Q: The target is bacterial small ribosomal subunit protein uS5: MEINRDEFKEVVVNIGRVTKVVKGGRRFRFNALVVVGNKNGLVGFGLGKAKEVPDAIKKAVDDAFKNIIKVNVKGTTIAHDIEHKYNASKILLKPASEGTGVIAGGSARPVIELAGIKDILTKSLGSNNPYNVVRATIDALSRIKA

The starting antibody Fv, with its heavy (HC) and light (LC) chains each numbered sequentially, is: VH: QVQLVQSGAEVKKPGSSVKVSCKASGYDVSYQPIHWVRQAPGQGLEWIGYIDSFDGNTEYNQKFKDKATITADESTNTAYMELSSLRSEDTAVYYCAREKNLILYWGQGTLVTVSS VL: DIQMTQSPSTLSASVGDRVTITCSASSSVYDVHWYQQKPGKAPKLLIYTTDKLESGVPARFSGSGSGTEFTLTISSLQPDDFATYYCHQSDPSLVTFGQGTKVEVK

This is the structural model for those sequences.
Amino acid sequence: MEINRDEFKEVVVNIGRVTKVVKGGRRFRFNALVVVGNKNGLVGFGLGKAKEVPDAIKKAVDDAFKNIIKVNVKGTTIAHDIEHKYNASKILLKPASEGTGVIAGGSARPVIELAGIKDILTKSLGSNNPYNVVRATIDALSRIKA
Amino acid sequence: QVQLVQSGAEVKKPGSSVKVSCKASGYDVSYQPIHWVRQAPGQGLEWIGYIDSFDGNTEYNQKFKDKATITADESTNTAYMELSSLRSEDTAVYYCAREKNLILYWGQGTLVTVSS
Amino acid sequence: DIQMTQSPSTLSASVGDRVTITCSASSSVYDVHWYQQKPGKAPKLLIYTTDKLESGVPARFSGSGSGTEFTLTISSLQPDDFATYYCHQSDPSLVTFGQGTKVEVK
Repeated sequence: MEINRDEFKEVVVNIGRVTKVVKGGRRFRFNALVVVGNKNGLVGFGLGKAKEVPDAIKKAVDDAFKNIIKVNVKGTTIAHDIEHKYNASKILLKPASEGTGVIAGGSARPVIELAGIKDILTKSLGSNNPYNVVRATIDALSRIKA
Repeated sequence: QVQLVQSGAEVKKPGSSVKVSCKASGYDVSYQPIHWVRQAPGQGLEWIGYIDSFDGNTEYNQKFKDKATITADESTNTAYMELSSLRSEDTAVYYCAREKNLILYWGQGTLVTVSS
Repeated sequence: DIQMTQSPSTLSASVGDRVTITCSASSSVYDVHWYQQKPGKAPKLLIYTTDKLESGVPARFSGSGSGTEFTLTISSLQPDDFATYYCHQSDPSLVTFGQGTKVEVK
């Protein structure tokens, strides 16, 4: 499958800083979590690690494009309820009528919006860790039936 | 090219332990969970557990909670599974597998033989 | 945990036969994935998300099902298809596999 990156939007969901103790002192490493999507059923997330934030983001974008999934969007919403748990995070997704909007908090919202879903009800249970929420949301969307 | 390469076959005595390695190439081991699955001779596949080394989370099949320890080393891009208190019924091929979009992609397997 | 039970455990077939393998879950699962395994080799993905064909897998393989009952079908068995097949689920519960179905020459 060929991916035209010009059709995709990119959202940086989280930047983390990790201190690494090495010979000669301390060094900082940044972790980036990015979601990419074409708002037309293709969405992915990626991870990047680098000494500098811009480099971590670039790596995360490149990684996200290796992990694109196809979401079965039904009109402006999804066809059925689904829930998925990843680590301590659980996401519940439910179809919604046209005009409802994306009812989502935190880190799940960019995933759903970049997938091209315009109307959905979501609930996030347990940990709000951005990484786990994004992965749980991506995994849930990947399992939606046509 | 993404690949998982496991350490070589091991022959062990009952009561000892073994540590199987799973080296990732073509991707960072912390970007995708690594699962461990065993297959006893002539038997089916049995899930042991996984590690998500991006945030250090592990999950285990309850059957293996006191038997297996799953770790990863980002500096060598390698995941490990250690089995303790080995018994003859632990004789099996042990696979590591990377999870991408809920799908498993497997290493070549490591035979662990436990015999007196 | 959700138990996955495959049927039959062993199947004897000839080249050209239509082969059907079933996978029954002890309670509802969202999807099942199917793997092919040949002696001395790691499992290889065939069908993901119940009915989606993995890249490079021949079109004679297909999958279907929902809820607690899932099927793998080989429309016209080829010599390369004699192998053991496993179903796998990982949602809503922890990873579990069916016990396997060996497809062997008649």

A: All structures and binding outcomes here are computed predictions, and none has been measured.

Q: Is binding lost with HC F54L/L102D and LC S90G?

A: Yes, predicted binding falls sharply, and no reliable pose emerges. Before, HC Phe54 in CDR-H2 lies against target Asn31, Leu47 and Tyr131, and HC Leu102 in CDR-H3 against target His84, Asp139 and Arg143. LC Ser90 only grazes Arg143. Losing the ring or placing an acid beside Asp139 could each hurt. The start remains the running best.

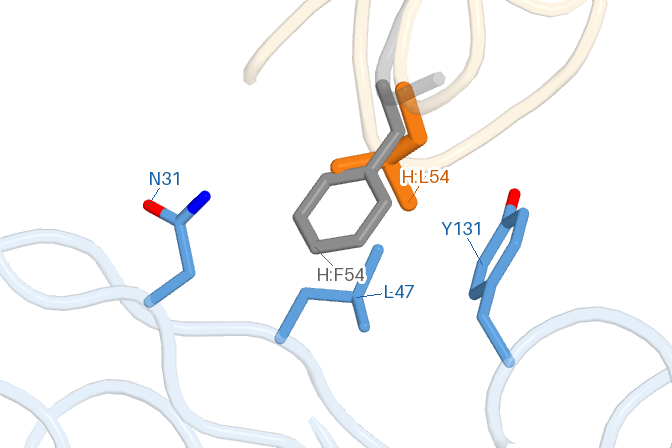
HC F54L laid onto the earlier pose near target Asn31, Leu47 and Tyr131, with the old side chain gray, the new orange and the target blue. Dashes in these pictures mark polar contacts in a single prediction; the text counts only contacts that most of the models share.

Q: True or false: HC Q32Y/K100R with LC S90K would outperform the running best.

A: False, they are predicted to roughly tie, so nothing is kept. HC Tyr32 hydrogen-bonds to target Asp63, where glutamine made only glancing contacts. HC Arg100 trades a hydrogen bond to the target's Lys66 backbone for one to Phe45's, plus a salt bridge with Asp63. LC position 90 still just brushes Arg143, but LC Asp91 loses its bond to target His84 and some close contact. Gains and losses may cancel.

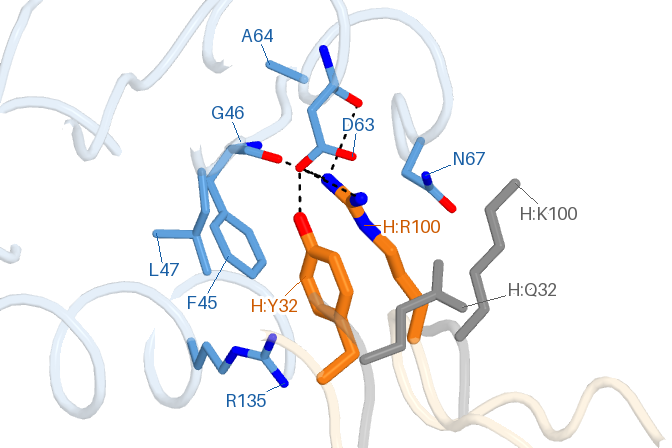
HC K100R and Q32Y near target Phe45, Asp63, Asn67 and Arg135.

Q: Is HC F54Y harmful or helpful to the complex?

A: Very harmful in the prediction, which finds no dependable pose. Only a hydroxyl is added, so the site formed by target Asn31, Leu47 and Tyr131 probably fits phenylalanine closely, with little room for a polar tip.

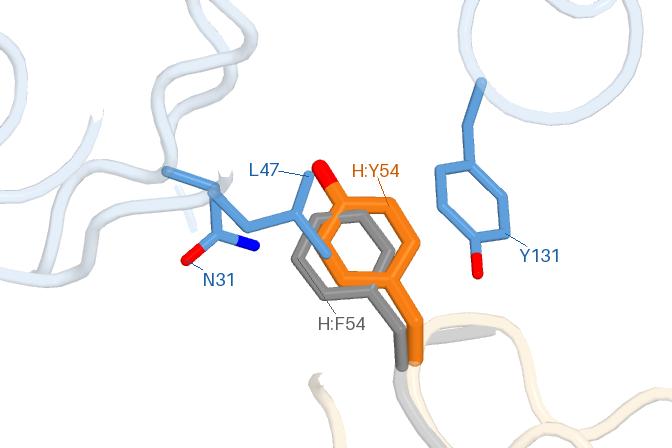
HC F54Y with target Asn31, Leu47 and Tyr131.

Q: Does LC D31I make this a weaker binder?

A: Yes, it is predicted to be much weaker, with no settled pose. LC Asp31 in CDR-L1 forms a salt bridge with Lys145, near the target's C-terminus. Isoleucine cannot pair with that charge, which likely explains the loss.

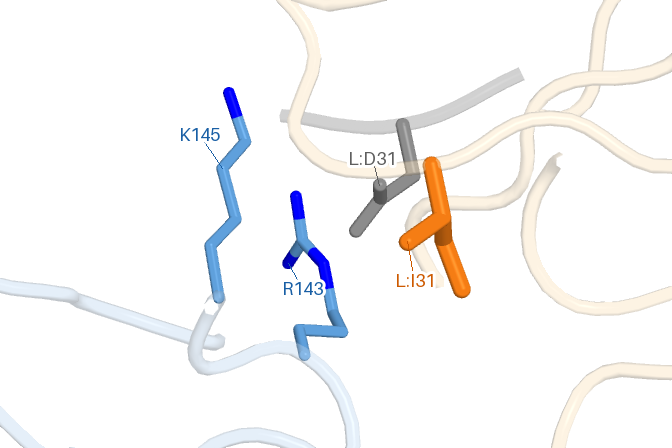
LC D31I with target Arg143 and Lys145.

Q: Do HC Y50W/F54V and LC Y30K weaken or strengthen the grip?

A: They greatly weaken the predicted grip, leaving the pose uncertain. The mutations remove HC Tyr50's hydrogen bond to target Asn87, the HC Phe54 ring, and LC Tyr30's contact with target Ile82 and Arg143. The new lysine would also face a basic patch. No single cause can be separated out.

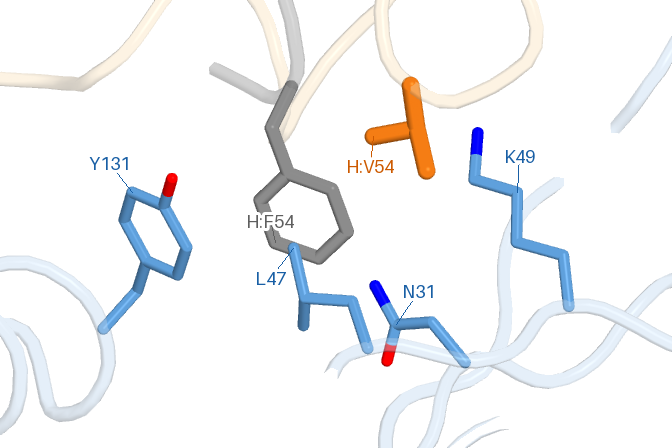
HC F54V with target Asn31, Leu47, Lys49 and Tyr131.

Q: Is binding lost with HC P33Q/L102W and LC T49Q?

A: Yes, predicted binding drops steeply, without a trustworthy pose. HC Pro33 in CDR-H1 rests against target Tyr86 and Arg135, while LC Thr49 merely skims Lys145. Glutamine may loosen CDR-H1, or tryptophan may crowd the space HC Leu102 fills beside the target's helix.

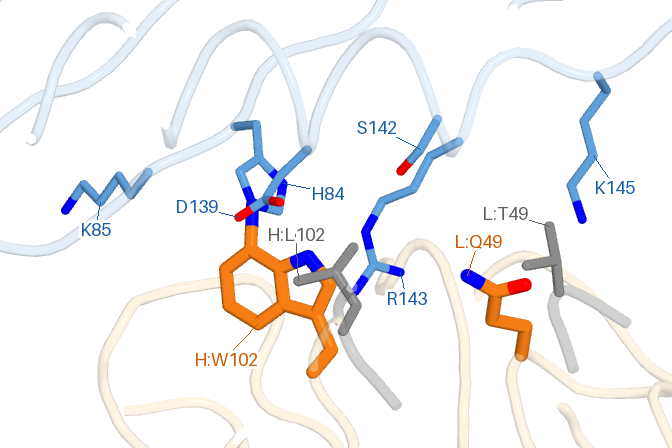
HC L102W and LC T49Q near target His84, Asp139, Arg143 and Lys145.

Q: True or false: HC D52F would outperform the running best.

A: False, it is predicted to do far worse and finds no convincing pose. HC Asp52 in CDR-H2 hydrogen-bonds to target Tyr86 and Tyr131. Phenylalanine offers their hydroxyls no partner and is probably too bulky.

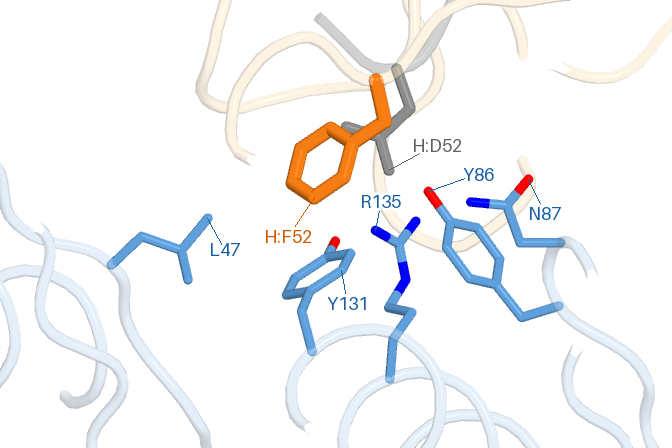
HC D52F with target Tyr86, Asn87, Tyr131 and Arg135.

Q: Are HC Y31I/E59Y and LC K52Y harmful or helpful?

A: Strongly harmful, by prediction, and the pose is unresolved. HC Tyr31 in CDR-H1 hydrogen-bonds to the target's strand backbone at Leu47 and Lys49 and leans on Asp63. Isoleucine lacks both its reach and its hydroxyl. HC Glu59 and LC Lys52 make little or no contact, so losing Tyr31 is the likeliest cause, though it is not isolated.

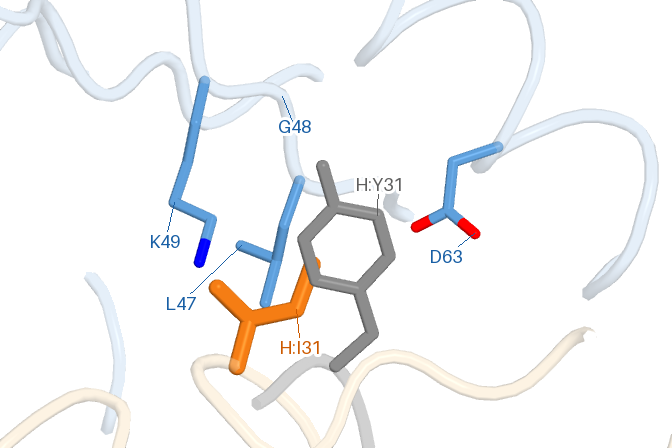
HC Y31I laid onto the earlier pose near target Leu47, Gly48, Lys49 and Asp63.

Q: Do HC D55T and LC K52R/D91Y make this a weaker binder?

A: No, it is predicted to be stronger, and it becomes the running best. HC Thr55 stays against target Tyr131 and adds a hydrogen bond to Asn87, as does HC Asn57. In CDR-L3, LC Tyr91 gives up aspartate's salt bridge with target Arg143 and bond to His84, but covers Glu83, His84, Lys85 and Arg143 and bonds to the Lys85 backbone. LC Arg52 comes within light reach of the target. The broader coverage may help, but the three mutations share the credit.

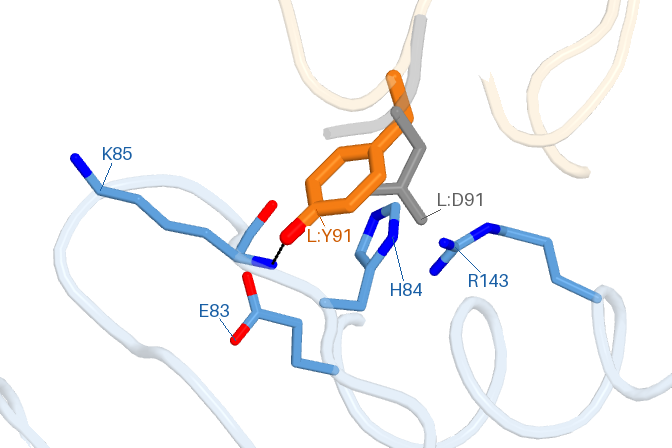
LC D91Y with target Glu83, His84, Lys85 and Arg143.

Q: Do HC N101D and LC Y30F/R52S weaken or strengthen the grip?

A: The modelled grip weakens greatly, and no firm pose remains. HC Asn101 in CDR-H3 lies near target Asp139, which could repel an aspartate. LC Tyr30, against target Ile82 and Arg143, loses its hydroxyl, and LC Arg52 its faint contacts. The contacts do not settle which matters.

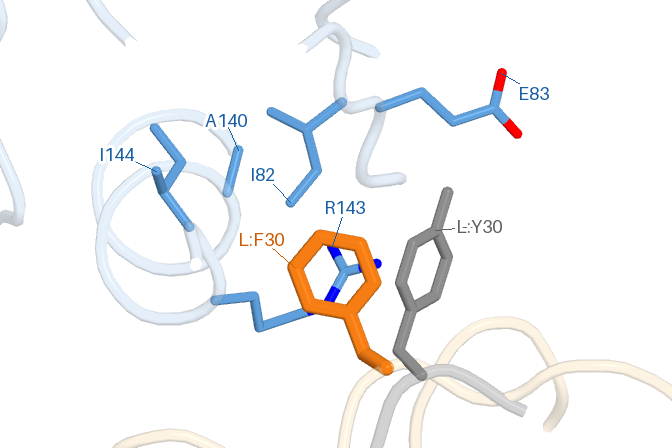
LC Y30F laid onto the earlier pose near target Ile82, Glu83 and Arg143.

Q: Is binding lost with LC P92G?

A: No, predicted binding improves, and the mutation is carried forward. Proline has no steady contact, and glycine only brushes target His84 and Lys85. Nearby, the LC Ser90 backbone gains a hydrogen bond to target Arg143, while LC Tyr91 loses several contacts but stays on Glu83. A more flexible CDR-L3 may settle better, though the contacts alone do not explain the gain.

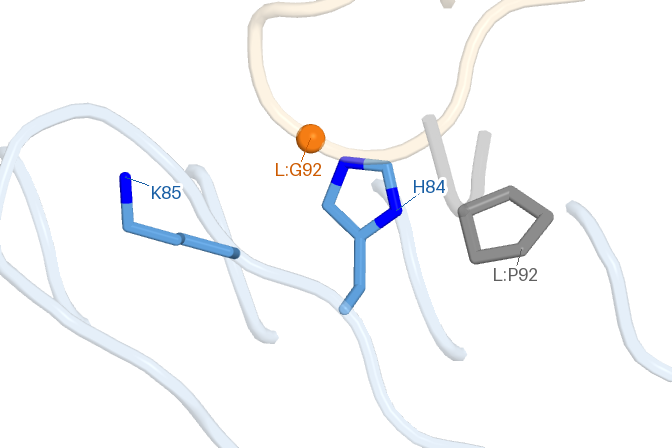
LC P92G near target His84 and Lys85, with the old binder laid onto the new pose.

Q: True or false: HC Y50F with LC R52F/Y91D would outperform the running best.

A: False, it is predicted to underperform and is dropped. HC Phe50 cannot hydrogen-bond to target Asn87, and LC Phe52 makes no steady contact. LC Asp91 regains the salt bridge with target Arg143 but forfeits tyrosine's hold on Glu83, and LC Ser90's backbone bond disappears. The restored bridge apparently does not cover these losses.

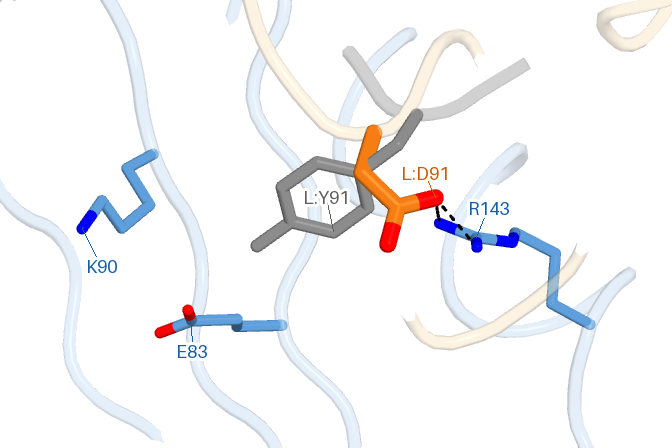
LC Y91D with target Glu83, Lys90 and Arg143.

Q: Are HC K100Q and LC S90D/S93G harmful or helpful?

A: Helpful, by prediction, and this becomes the running best. HC Gln100 keeps the bond to the target's Lys66 backbone and adds one to Asn67. LC Asp90 replaces a backbone hydrogen bond to target Arg143 with a salt bridge, while position 93 still only grazes Lys85. HC Asn101, LC Thr49 and LC Arg52 gain hydrogen bonds too. Pairing Arg143 while retaining LC Tyr91 plausibly helps, but no mutation is tested alone.

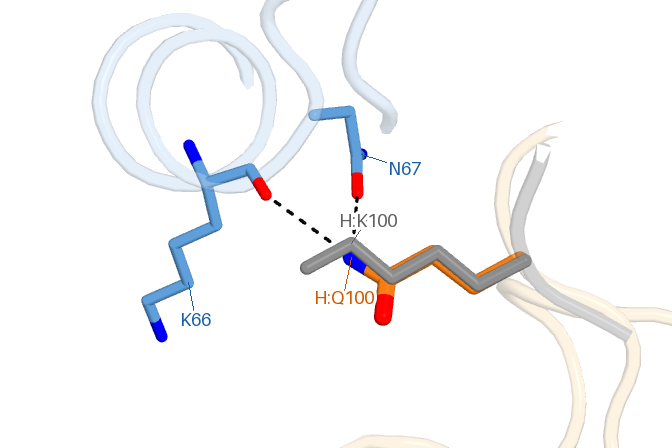
HC K100Q with target Lys66 and Asn67.

Q: Do HC Y50F/E99R and LC D31N make this a weaker binder?

A: Yes, it is predicted to be weaker, so the running best stands. HC Arg99 turns an unfavorable approach to target Asp139 into a salt bridge, but now sits near the like charge of Arg135. LC Asn31 exchanges salt bridges with target Arg143 and Lys145 for a hydrogen bond to the Arg143 backbone, and LC Asp90's bridge also goes. HC Phe50 again loses the bond to Asn87. These losses probably outweigh the new pairing.

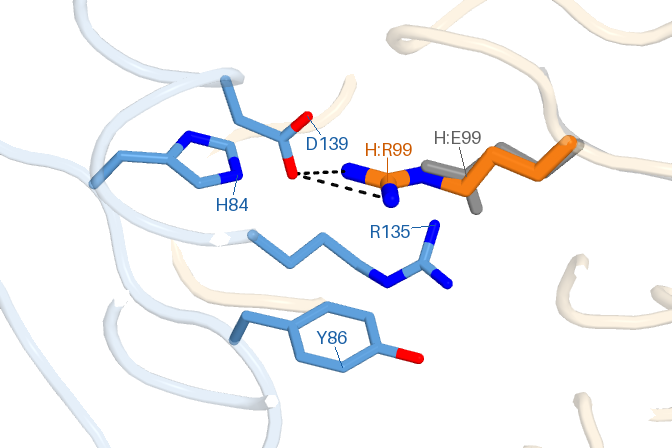
HC E99R with target His84, Tyr86, Arg135 and Asp139.

Q: Which design is best overall?

A: The one carrying HC D55T/K100Q and LC K52R/S90D/D91Y/P92G/S93G. It is predicted to bind far better than the start, with a confidently modelled interface: VH: QVQLVQSGAEVKKPGSSVKVSCKASGYDVSYQPIHWVRQAPGQGLEWIGYIDSFTGNTEYNQKFKDKATITADESTNTAYMELSSLRSEDTAVYYCAREQNLILYWGQGTLVTVSS VL: DIQMTQSPSTLSASVGDRVTITCSASSSVYDVHWYQQKPGKAPKLLIYTTDRLESGVPARFSGSGSGTEFTLTISSLQPDDFATYYCHQDYGGLVTFGQGTKVEVK

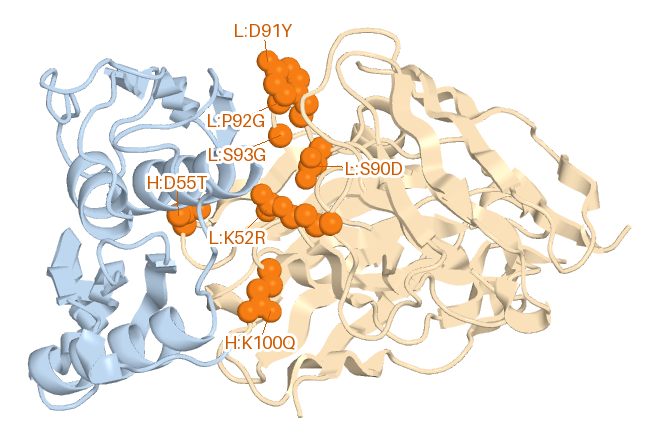
The final complex, with the target pale blue, the binder pale orange and the changed side chains as orange spheres.

Q: What does this target want from a binder?

A: The predictions favor phenylalanine at HC 54 against target Leu47 and Tyr131, aspartate at HC 52 beside target Tyr86, and aspartate at LC 31 for target Lys145 and Arg143. Single mutations support each of these, and glycine at LC 92.

Combined mutations suggest keeping HC Tyr31 on the target's strand and HC Pro33 and Leu102 against its helix. They also favor hydrogen-bonding side chains at HC 50 and 55 for target Asn87 and at HC 100 for Asn67, an acid at LC 90 for Arg143, and tyrosines at LC 30 and 91 for Ile82 and Glu83.

The predictions argue against adding bulk at HC 52 or 54, neutralizing LC Asp31, and trading established polar contacts for one new salt bridge.